# Fitting a minibinder to a DUF4176 protein

The surface this binder covers combines an exposed strand edge, largely hydrophobic patches on nearby strands and a helix, and loops rich in charged residues. It belongs to a DUF4176 domain-containing protein from Clostridiaceae.

Target sequence: MELLPLGSIVILKGGFKKLMIIGRKIVQGENKEFYDYLGCLYPEGDIGEEYKFIFNNKDVDKIIFRGYEDEEDEAFKKAIDRIKDIDI

Starting binder, 94 residues: GPSARPLGKDAEFIMIAFAIKDPDSDDFEVIVVDAETGEILATYDVDEDDDLSEIIKEALEVAEKAANGRKYSVLITPGKLDENGEFVPYNPNQ

The binder's fourth strand pairs with the backbone of target K25, V27 and G29. Its N-terminal loop runs along target K52 to I54, and its first helix meets target residues including I83 and I86. All structures and outcomes here come from computation rather than measurement.

## Round 1: S3→R

Is S3→R bad news for predicted binding?

Result: No, it's neutral news. In the N-terminal loop, S3 grazes target I54 and D59, while arginine just reaches target K13. Neither makes a substantial contact, which may explain the tie. The starting design remains the running best.

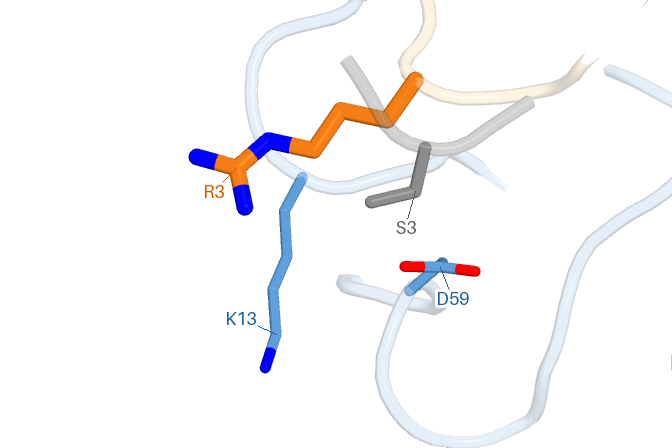
S3→R with target K13 and D59, showing the old side chain in gray, the new in orange and target residues in blue. These views use one predicted model apiece and draw its polar contacts as dashes; some don't hold up in repeat predictions, and the text doesn't count them.

## Round 2: E64→W and V74→M

Suppose E64→W and V74→M were present. Would the design be predicted to bind more poorly?

Result: Yes, more poorly, and both are dropped. Helix residue E64 forms a salt bridge with target K32, and strand residue V74 pairs with the backbone of target V27. Tryptophan cannot keep that bridge, but the variant cannot be placed reliably on the target, so the cause is uncertain.

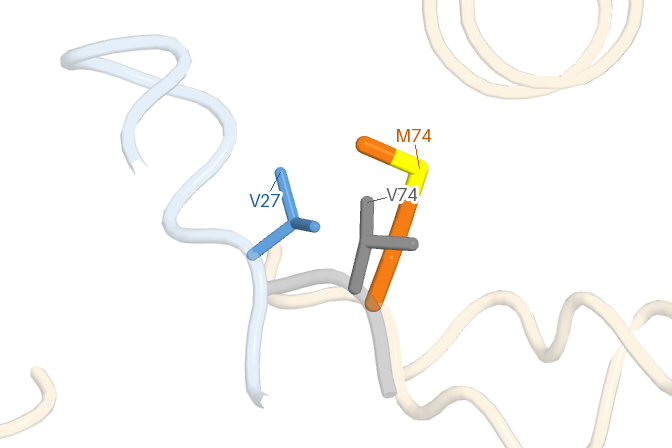
V74→M with target V27.

## Round 3: F18→W

Does F18→W make the modelled binder stickier?

Result: No, about equally sticky, so F18 stays. On the first strand, phenylalanine rests against target A79. The larger tryptophan also reaches target I80 and I83, and binder K71 picks up target E30, yet the added contact brings no clear benefit.

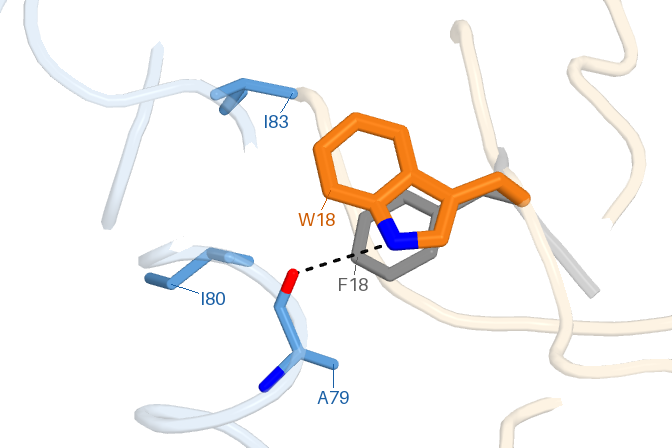
F18→W with target A79, I80 and I83.

## Round 4: L7→A and D27→Y

What do L7→A and D27→Y do to predicted affinity?

Result: They reduce it, and neither is kept. Loop residue L7 lies against target K52 and bonds to its backbone, while D27, in another loop, only brushes target R82. Losing leucine's bulk may loosen the loop, but the variant's placement is too uncertain to tell.

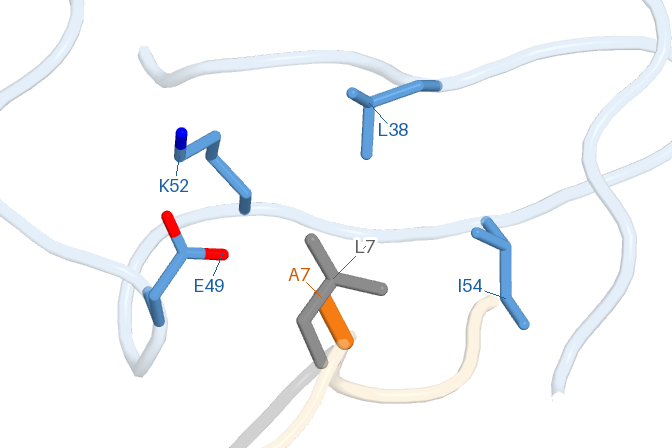
L7→A with target L38, E49, K52 and I54.

## Round 5: R5→H and K71→R

Are R5→H and K71→R bad news for modelled binding?

Result: No, the news is neutral, and the running best stands. Histidine loses R5's hydrogen bond to target Y35 but preserves the packing against target Y35 and I54 and the backbone bond to the latter. The lost bond therefore looks dispensable. Loop position 71 skims target E30 with either side chain.

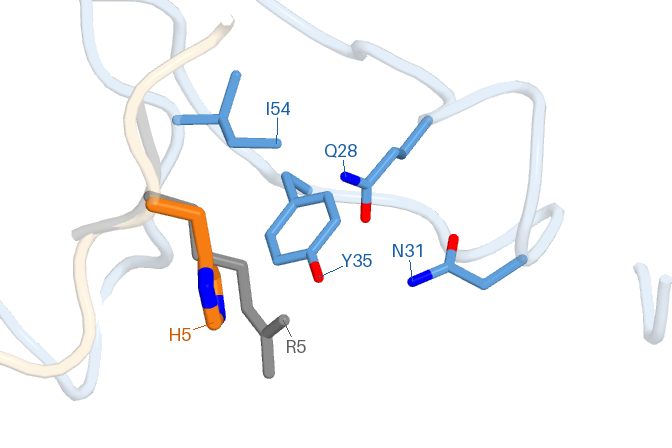
R5→H with target Q28, N31, Y35 and I54.

## Round 6: F13→I

Suppose F13→I were present. Would we expect a poorer binder?

Result: No, one predicted to be about as good, so F13 stays. This first-strand residue only grazes target E49, and isoleucine finds no lasting contact. In this design there seems to be little to lose.

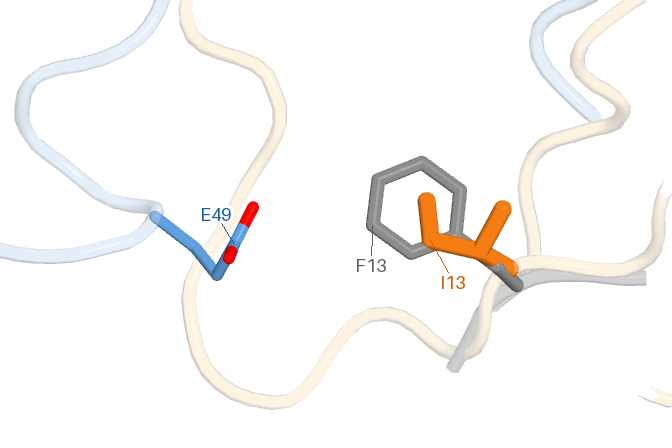
F13→I with target E49.

## Round 7: P78→Q and P92→L

Do P78→Q and P92→L make the modelled binder stickier?

Result: Yes, far stickier in the prediction, and both enter the running best. On the fourth strand, P78 contacts target F76 and A79, whereas glutamine keeps only F76. Loop residue P92 meets target E72 and A75, whereas leucine has no stable partner. Binder K57 gains target I86.

These contacts do not explain so large a gain. Proline restricts the backbone, so replacing it may let the chain settle better, but neither substitution can be credited alone.

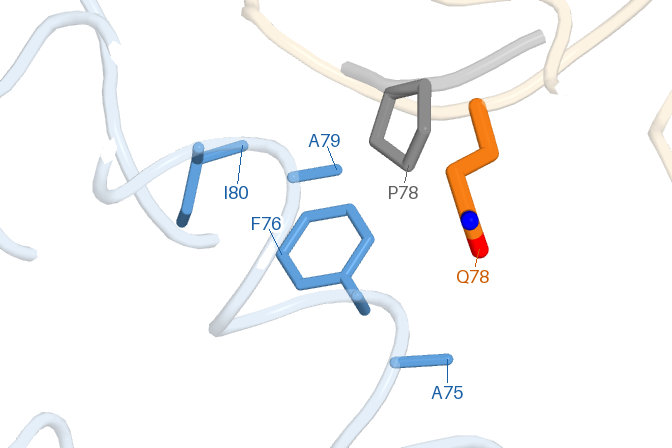
P78→Q with target A75, F76, A79 and I80.

## Round 8: S73→A

What does S73→A do to computed affinity?

Result: It reduces it, so serine stays. On the pairing strand, S73 sits against target I26. Alanine only brushes target I26, V27 and G29, and binder I76 loses target F34. The hydroxyl apparently helps seat the strand, even beside a hydrophobic partner.

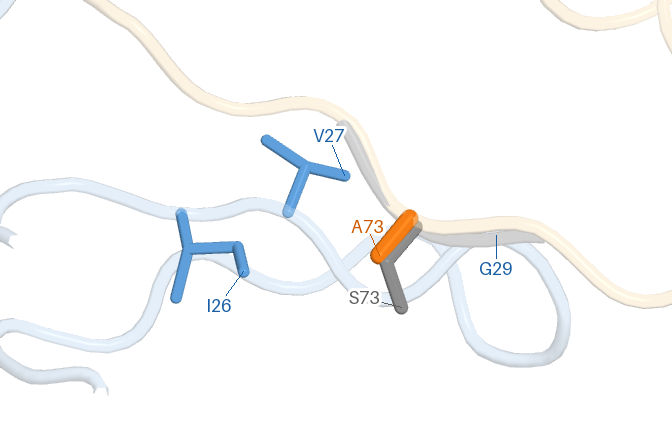
S73→A with target I26, V27 and G29.

## Round 9: G8→D

Is G8→D bad news for predicted binding?

Result: No, very good news: predicted binding rises sharply, and D8 joins the running best. Glycine hardly reaches target E49 and E50, while D8 hydrogen-bonds to target Q28 through its own backbone. Binder K9 gains target E49, binder I20 gains target A75, and binder D26 forms a salt bridge with target K78. Binder F28 and S53 lose target R82 and I86, respectively.

Replacing flexible glycine may favor a loop shape that fits better, so the benefit need not come from aspartate's charge.

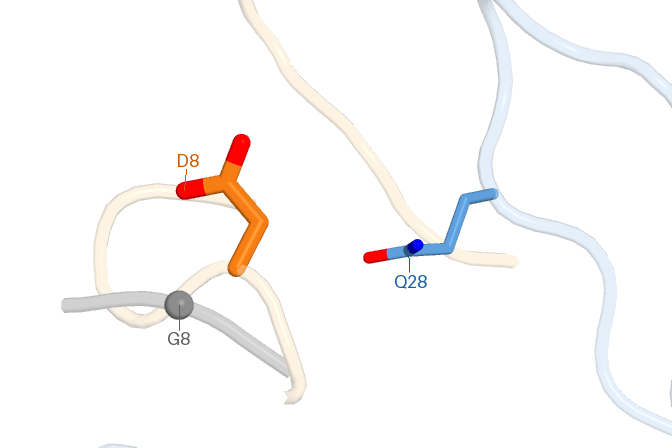
G8→D with target Q28.

## Round 10: P2→K and A11→L

Suppose P2→K and A11→L were present. Would the prediction be a poorer binder?

Result: Yes, a far poorer one, and the pair is discarded. Position 2 trades target Y35 for target E33, while position 11 has no lasting contact either way. Between them, binder R5 loses its packing with target Y35, and binder D8 and K9 lose target Q28 and E49. This suggests a disturbance along the N-terminal loop.

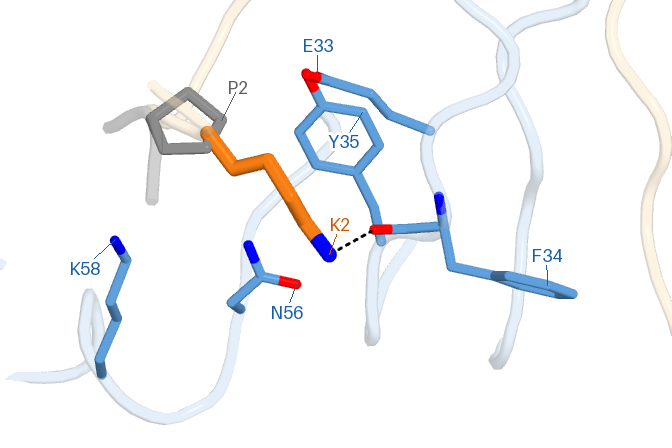
P2→K with target E33, F34, Y35, N56 and K58.

## Round 11: V46→G and L75→Y

Do V46→G and L75→Y make the modelled binder stickier?

Result: No, it is predicted to be much less sticky, so neither stays. Third-strand position 46 loses a faint contact with target R82, and fourth-strand position 75 shifts from target G23 to I26. Binder Y72 gains a hydrogen bond to target G29, but binder D8, F13 and I20 lose target Q28, I26 and A75, respectively. Tyrosine may displace binder F13, and glycine may destabilize its own strand.

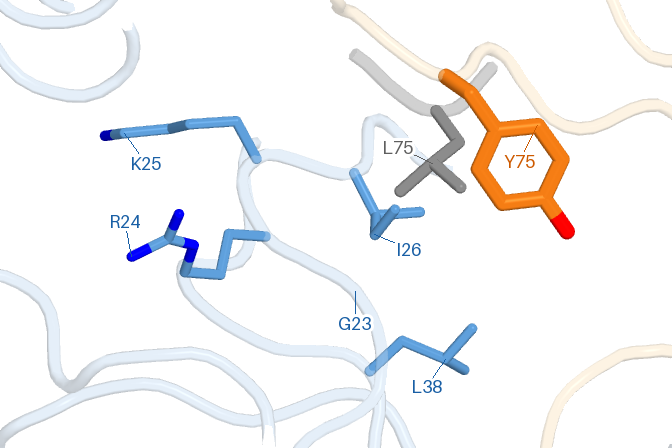
L75→Y with target G23, R24, K25, I26 and L38.

## Round 12: A4→F and I76→V

What do A4→F and I76→V do to expected affinity?

Result: They reduce it greatly and are dropped. In the loop, phenylalanine firms up contacts with target L12, F55 and D59, although binder R5 loses its packing with target Y35. On the pairing strand, valine keeps target K25, F34 and F76 but no longer reaches target I80. A crowded loop or an underfilled hydrophobic patch could be responsible.

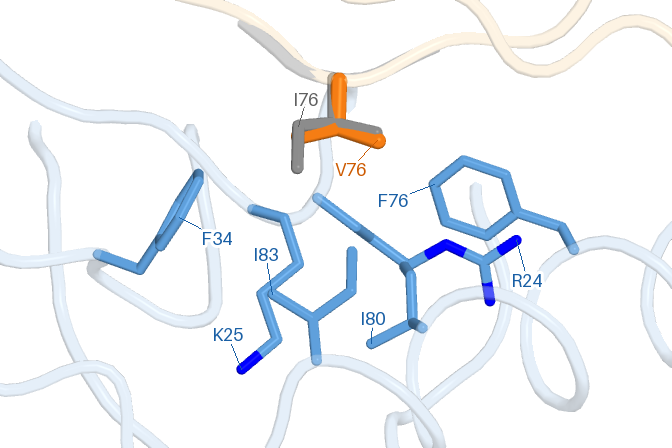
I76→V with target R24, K25, F34, F76, I80 and I83.

## Round 13: P2→K and E36→K

Are P2→K and E36→K bad news for computed binding?

Result: No, good news: computed binding rises, and both enter the running best. Position 2 gives up target Y35, and neither loop lysine holds a contact. Binder S53 gains target D85, though binder D51 also approaches that like charge.

The contacts offer no clear explanation. Added positive charge might suit the target's acidic residues at a distance. The outcome also casts suspicion on A11→L in round 10, without isolating it.

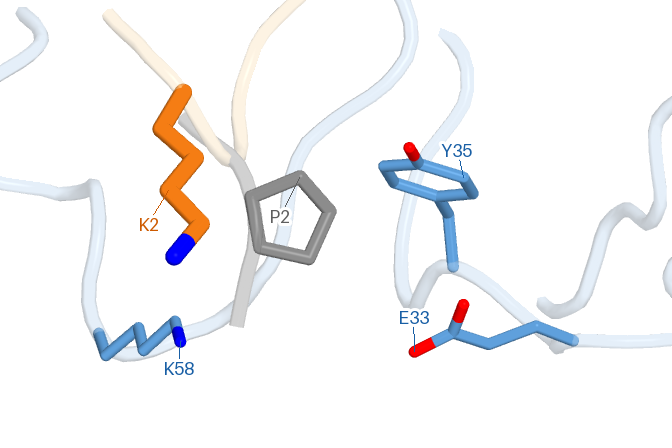
P2→K with target E33, Y35 and K58.

## Round 14: L7→G and Q78→H

Suppose L7→G and Q78→H were present. Would modelled binding be poorer?

Result: Yes, far poorer, and the running best stands. L7 now nestles among target L38, E49 and K52, whereas glycine retains only the backbone bond to K52. Binder D8 and K9 also lose target Q28 and E49, suggesting that leucine anchors the loop. Histidine weakens the strand's contact with target F76, however, and may share the blame.

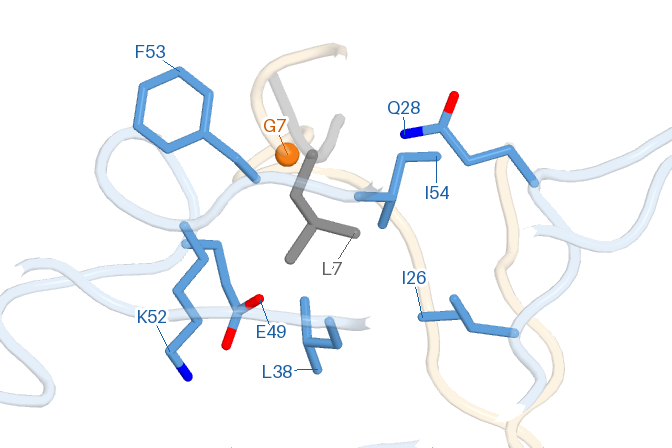
L7→G with target I26, Q28, L38, E49, K52, F53 and I54.

## Round 15: L60→W and T77→W

Do L60→W and T77→W make the modelled binder stickier?

Result: No, far less sticky by prediction, and both are dropped. Helix residue L60 fits against target K32 and F34, while strand residue T77 grazes target F76. Two bulky rings may not fit, but the variant has no dependable bound arrangement to confirm this.

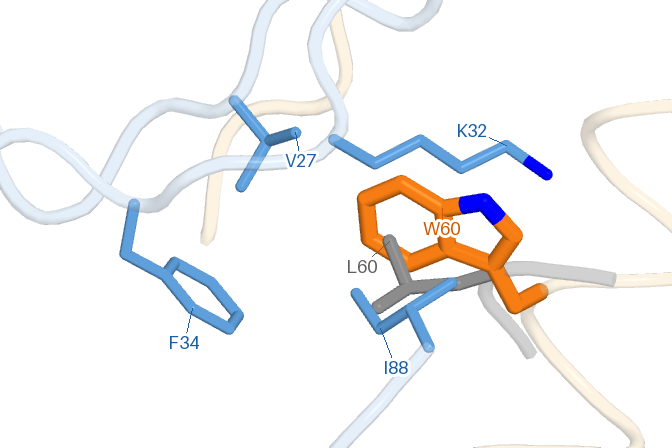
L60→W with target V27, K32, F34 and I88.

## Round 16: L7→A and S25→G

What do L7→A and S25→G do to predicted affinity?

Result: They reduce it sharply, so neither is kept. Alanine holds target K52 but loses target L38 and E49. Loop position 25 merely shifts a faint contact from target K78 to R82, while binder F18 and I20 lose target F76 and A75. Shortening leucine is again a plausible cause, though glycine's flexibility could contribute.

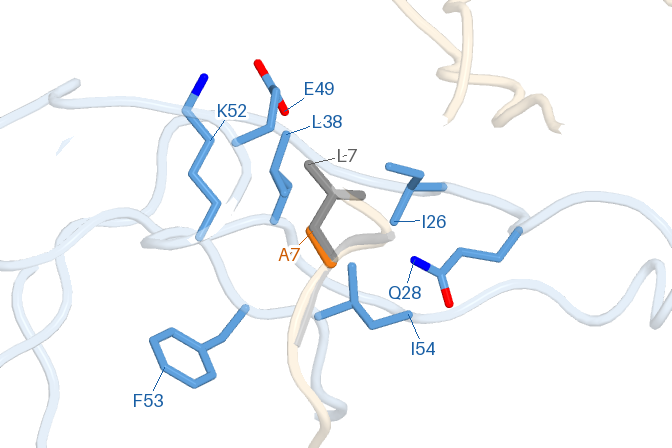
L7→A with target I26, Q28, L38, E49, K52, F53 and I54.

## Round 17: K9→M and L52→M

Are K9→M and L52→M bad news for modelled binding?

Result: Yes, modelled binding suffers badly, and both are discarded. Loop residue K9 lies against acidic target E49 and E50, and helix residue L52 against target R82 and I83. Methionine removes a complementary charge at one site and a branched shape at the other. Either could matter, but the variant's placement is unreliable.

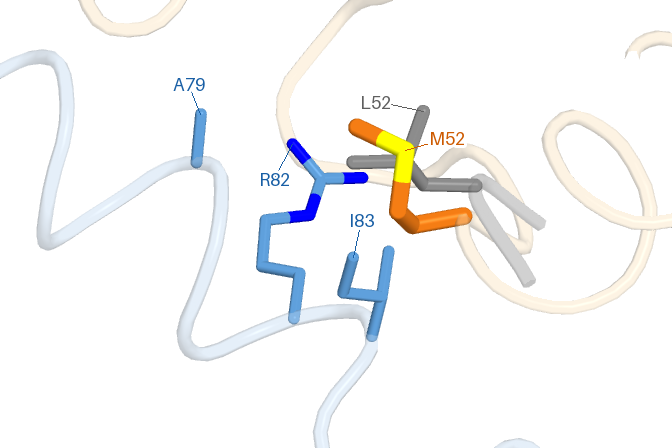
L52→M with target A79, R82 and I83.

## Round 18: L7→A and F13→I

Suppose L7→A and F13→I were present. Would we expect a poorer binder?

Result: Yes, one predicted to be much poorer, so the running best stands. Alanine again loses target L38 and E49, and binder D8 loses target Q28. F13 now contacts target I26 and L38, which isoleucine fails to hold. Both substitutions thus uncover target L38, and the neutral outcome of round 6 may no longer apply.

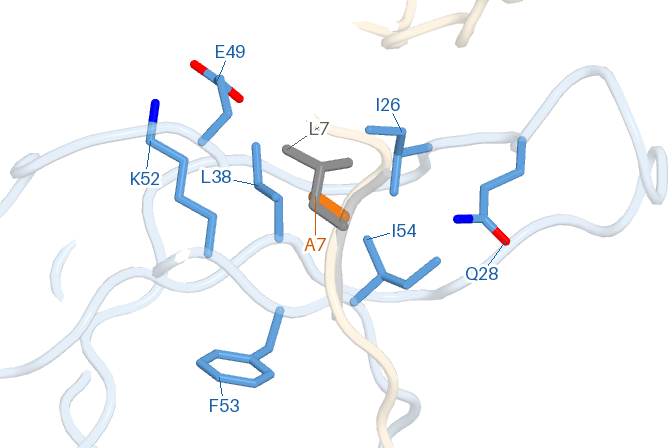
L7→A with target I26, Q28, L38, E49, K52, F53 and I54.

## Round 19: D8→Q and V74→M

Do D8→Q and V74→M make the modelled binder stickier?

Result: No, it is computed to be far less sticky, and neither stays. Glutamine replaces D8's backbone bond to target Q28 with packing and bonds to target E30, while binder K9 loses target E49 and E50. Methionine keeps the strand pairing and adds packing against target V27. The loop may be pulled out of place, but V74→M also features in round 2's decline, so both remain suspects.

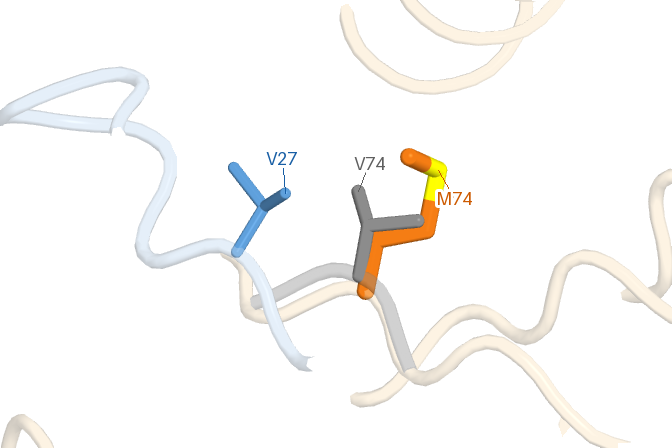
V74→M with target V27.

## The resulting design

The overall best comes from round 13 and carries P2→K, G8→D, E36→K, P78→Q and P92→L. It is predicted to bind far better than the start, with a confidently modelled interface.

Final sequence: GKSARPLDKDAEFIMIAFAIKDPDSDDFEVIVVDAKTGEILATYDVDEDDDLSEIIKEALEVAEKAANGRKYSVLITQGKLDENGEFVPYNLNQ

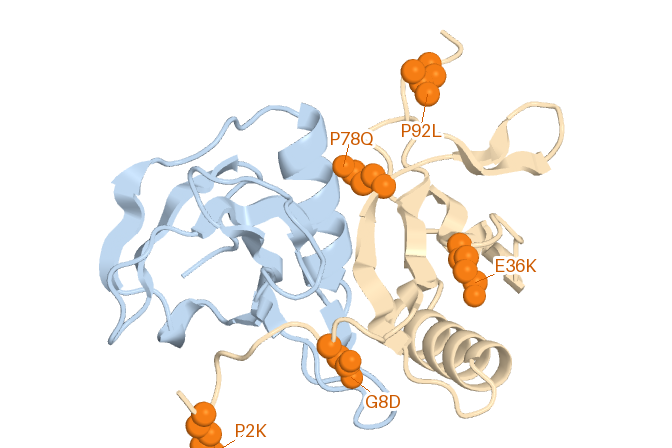
The whole final complex, with the target pale blue, the binder pale orange and side chains that differ from the start as orange spheres.

## What this target wants

The predictions favor a binder strand whose positions 72, 74 and 76 pair with target G29, V27 and K25. Serine does better than alanine at 73. The best design keeps V74 and L75, with I76 long enough to reach target I80, and replaces both P78 and P92.

They also favor a well-seated N-terminal loop: a sizeable hydrophobic side chain at 7 beside target L38, aspartate rather than glycine at 8, and lysine at 9 beside target E49 and E50. Elsewhere, aromatic F13 and F18 and aliphatic L52, I56 and L60 cover hydrophobic target surface, while acidic D26 and E64 meet target K78 and K32.

The predictions argue against shrinking binder L7, since every variant that does so fares worse. They also discourage shortening I76, neutralizing K9 or E64, and putting large aromatics at 60, 75 or 77. All of these warnings come from paired substitutions, so each position's share remains uncertain.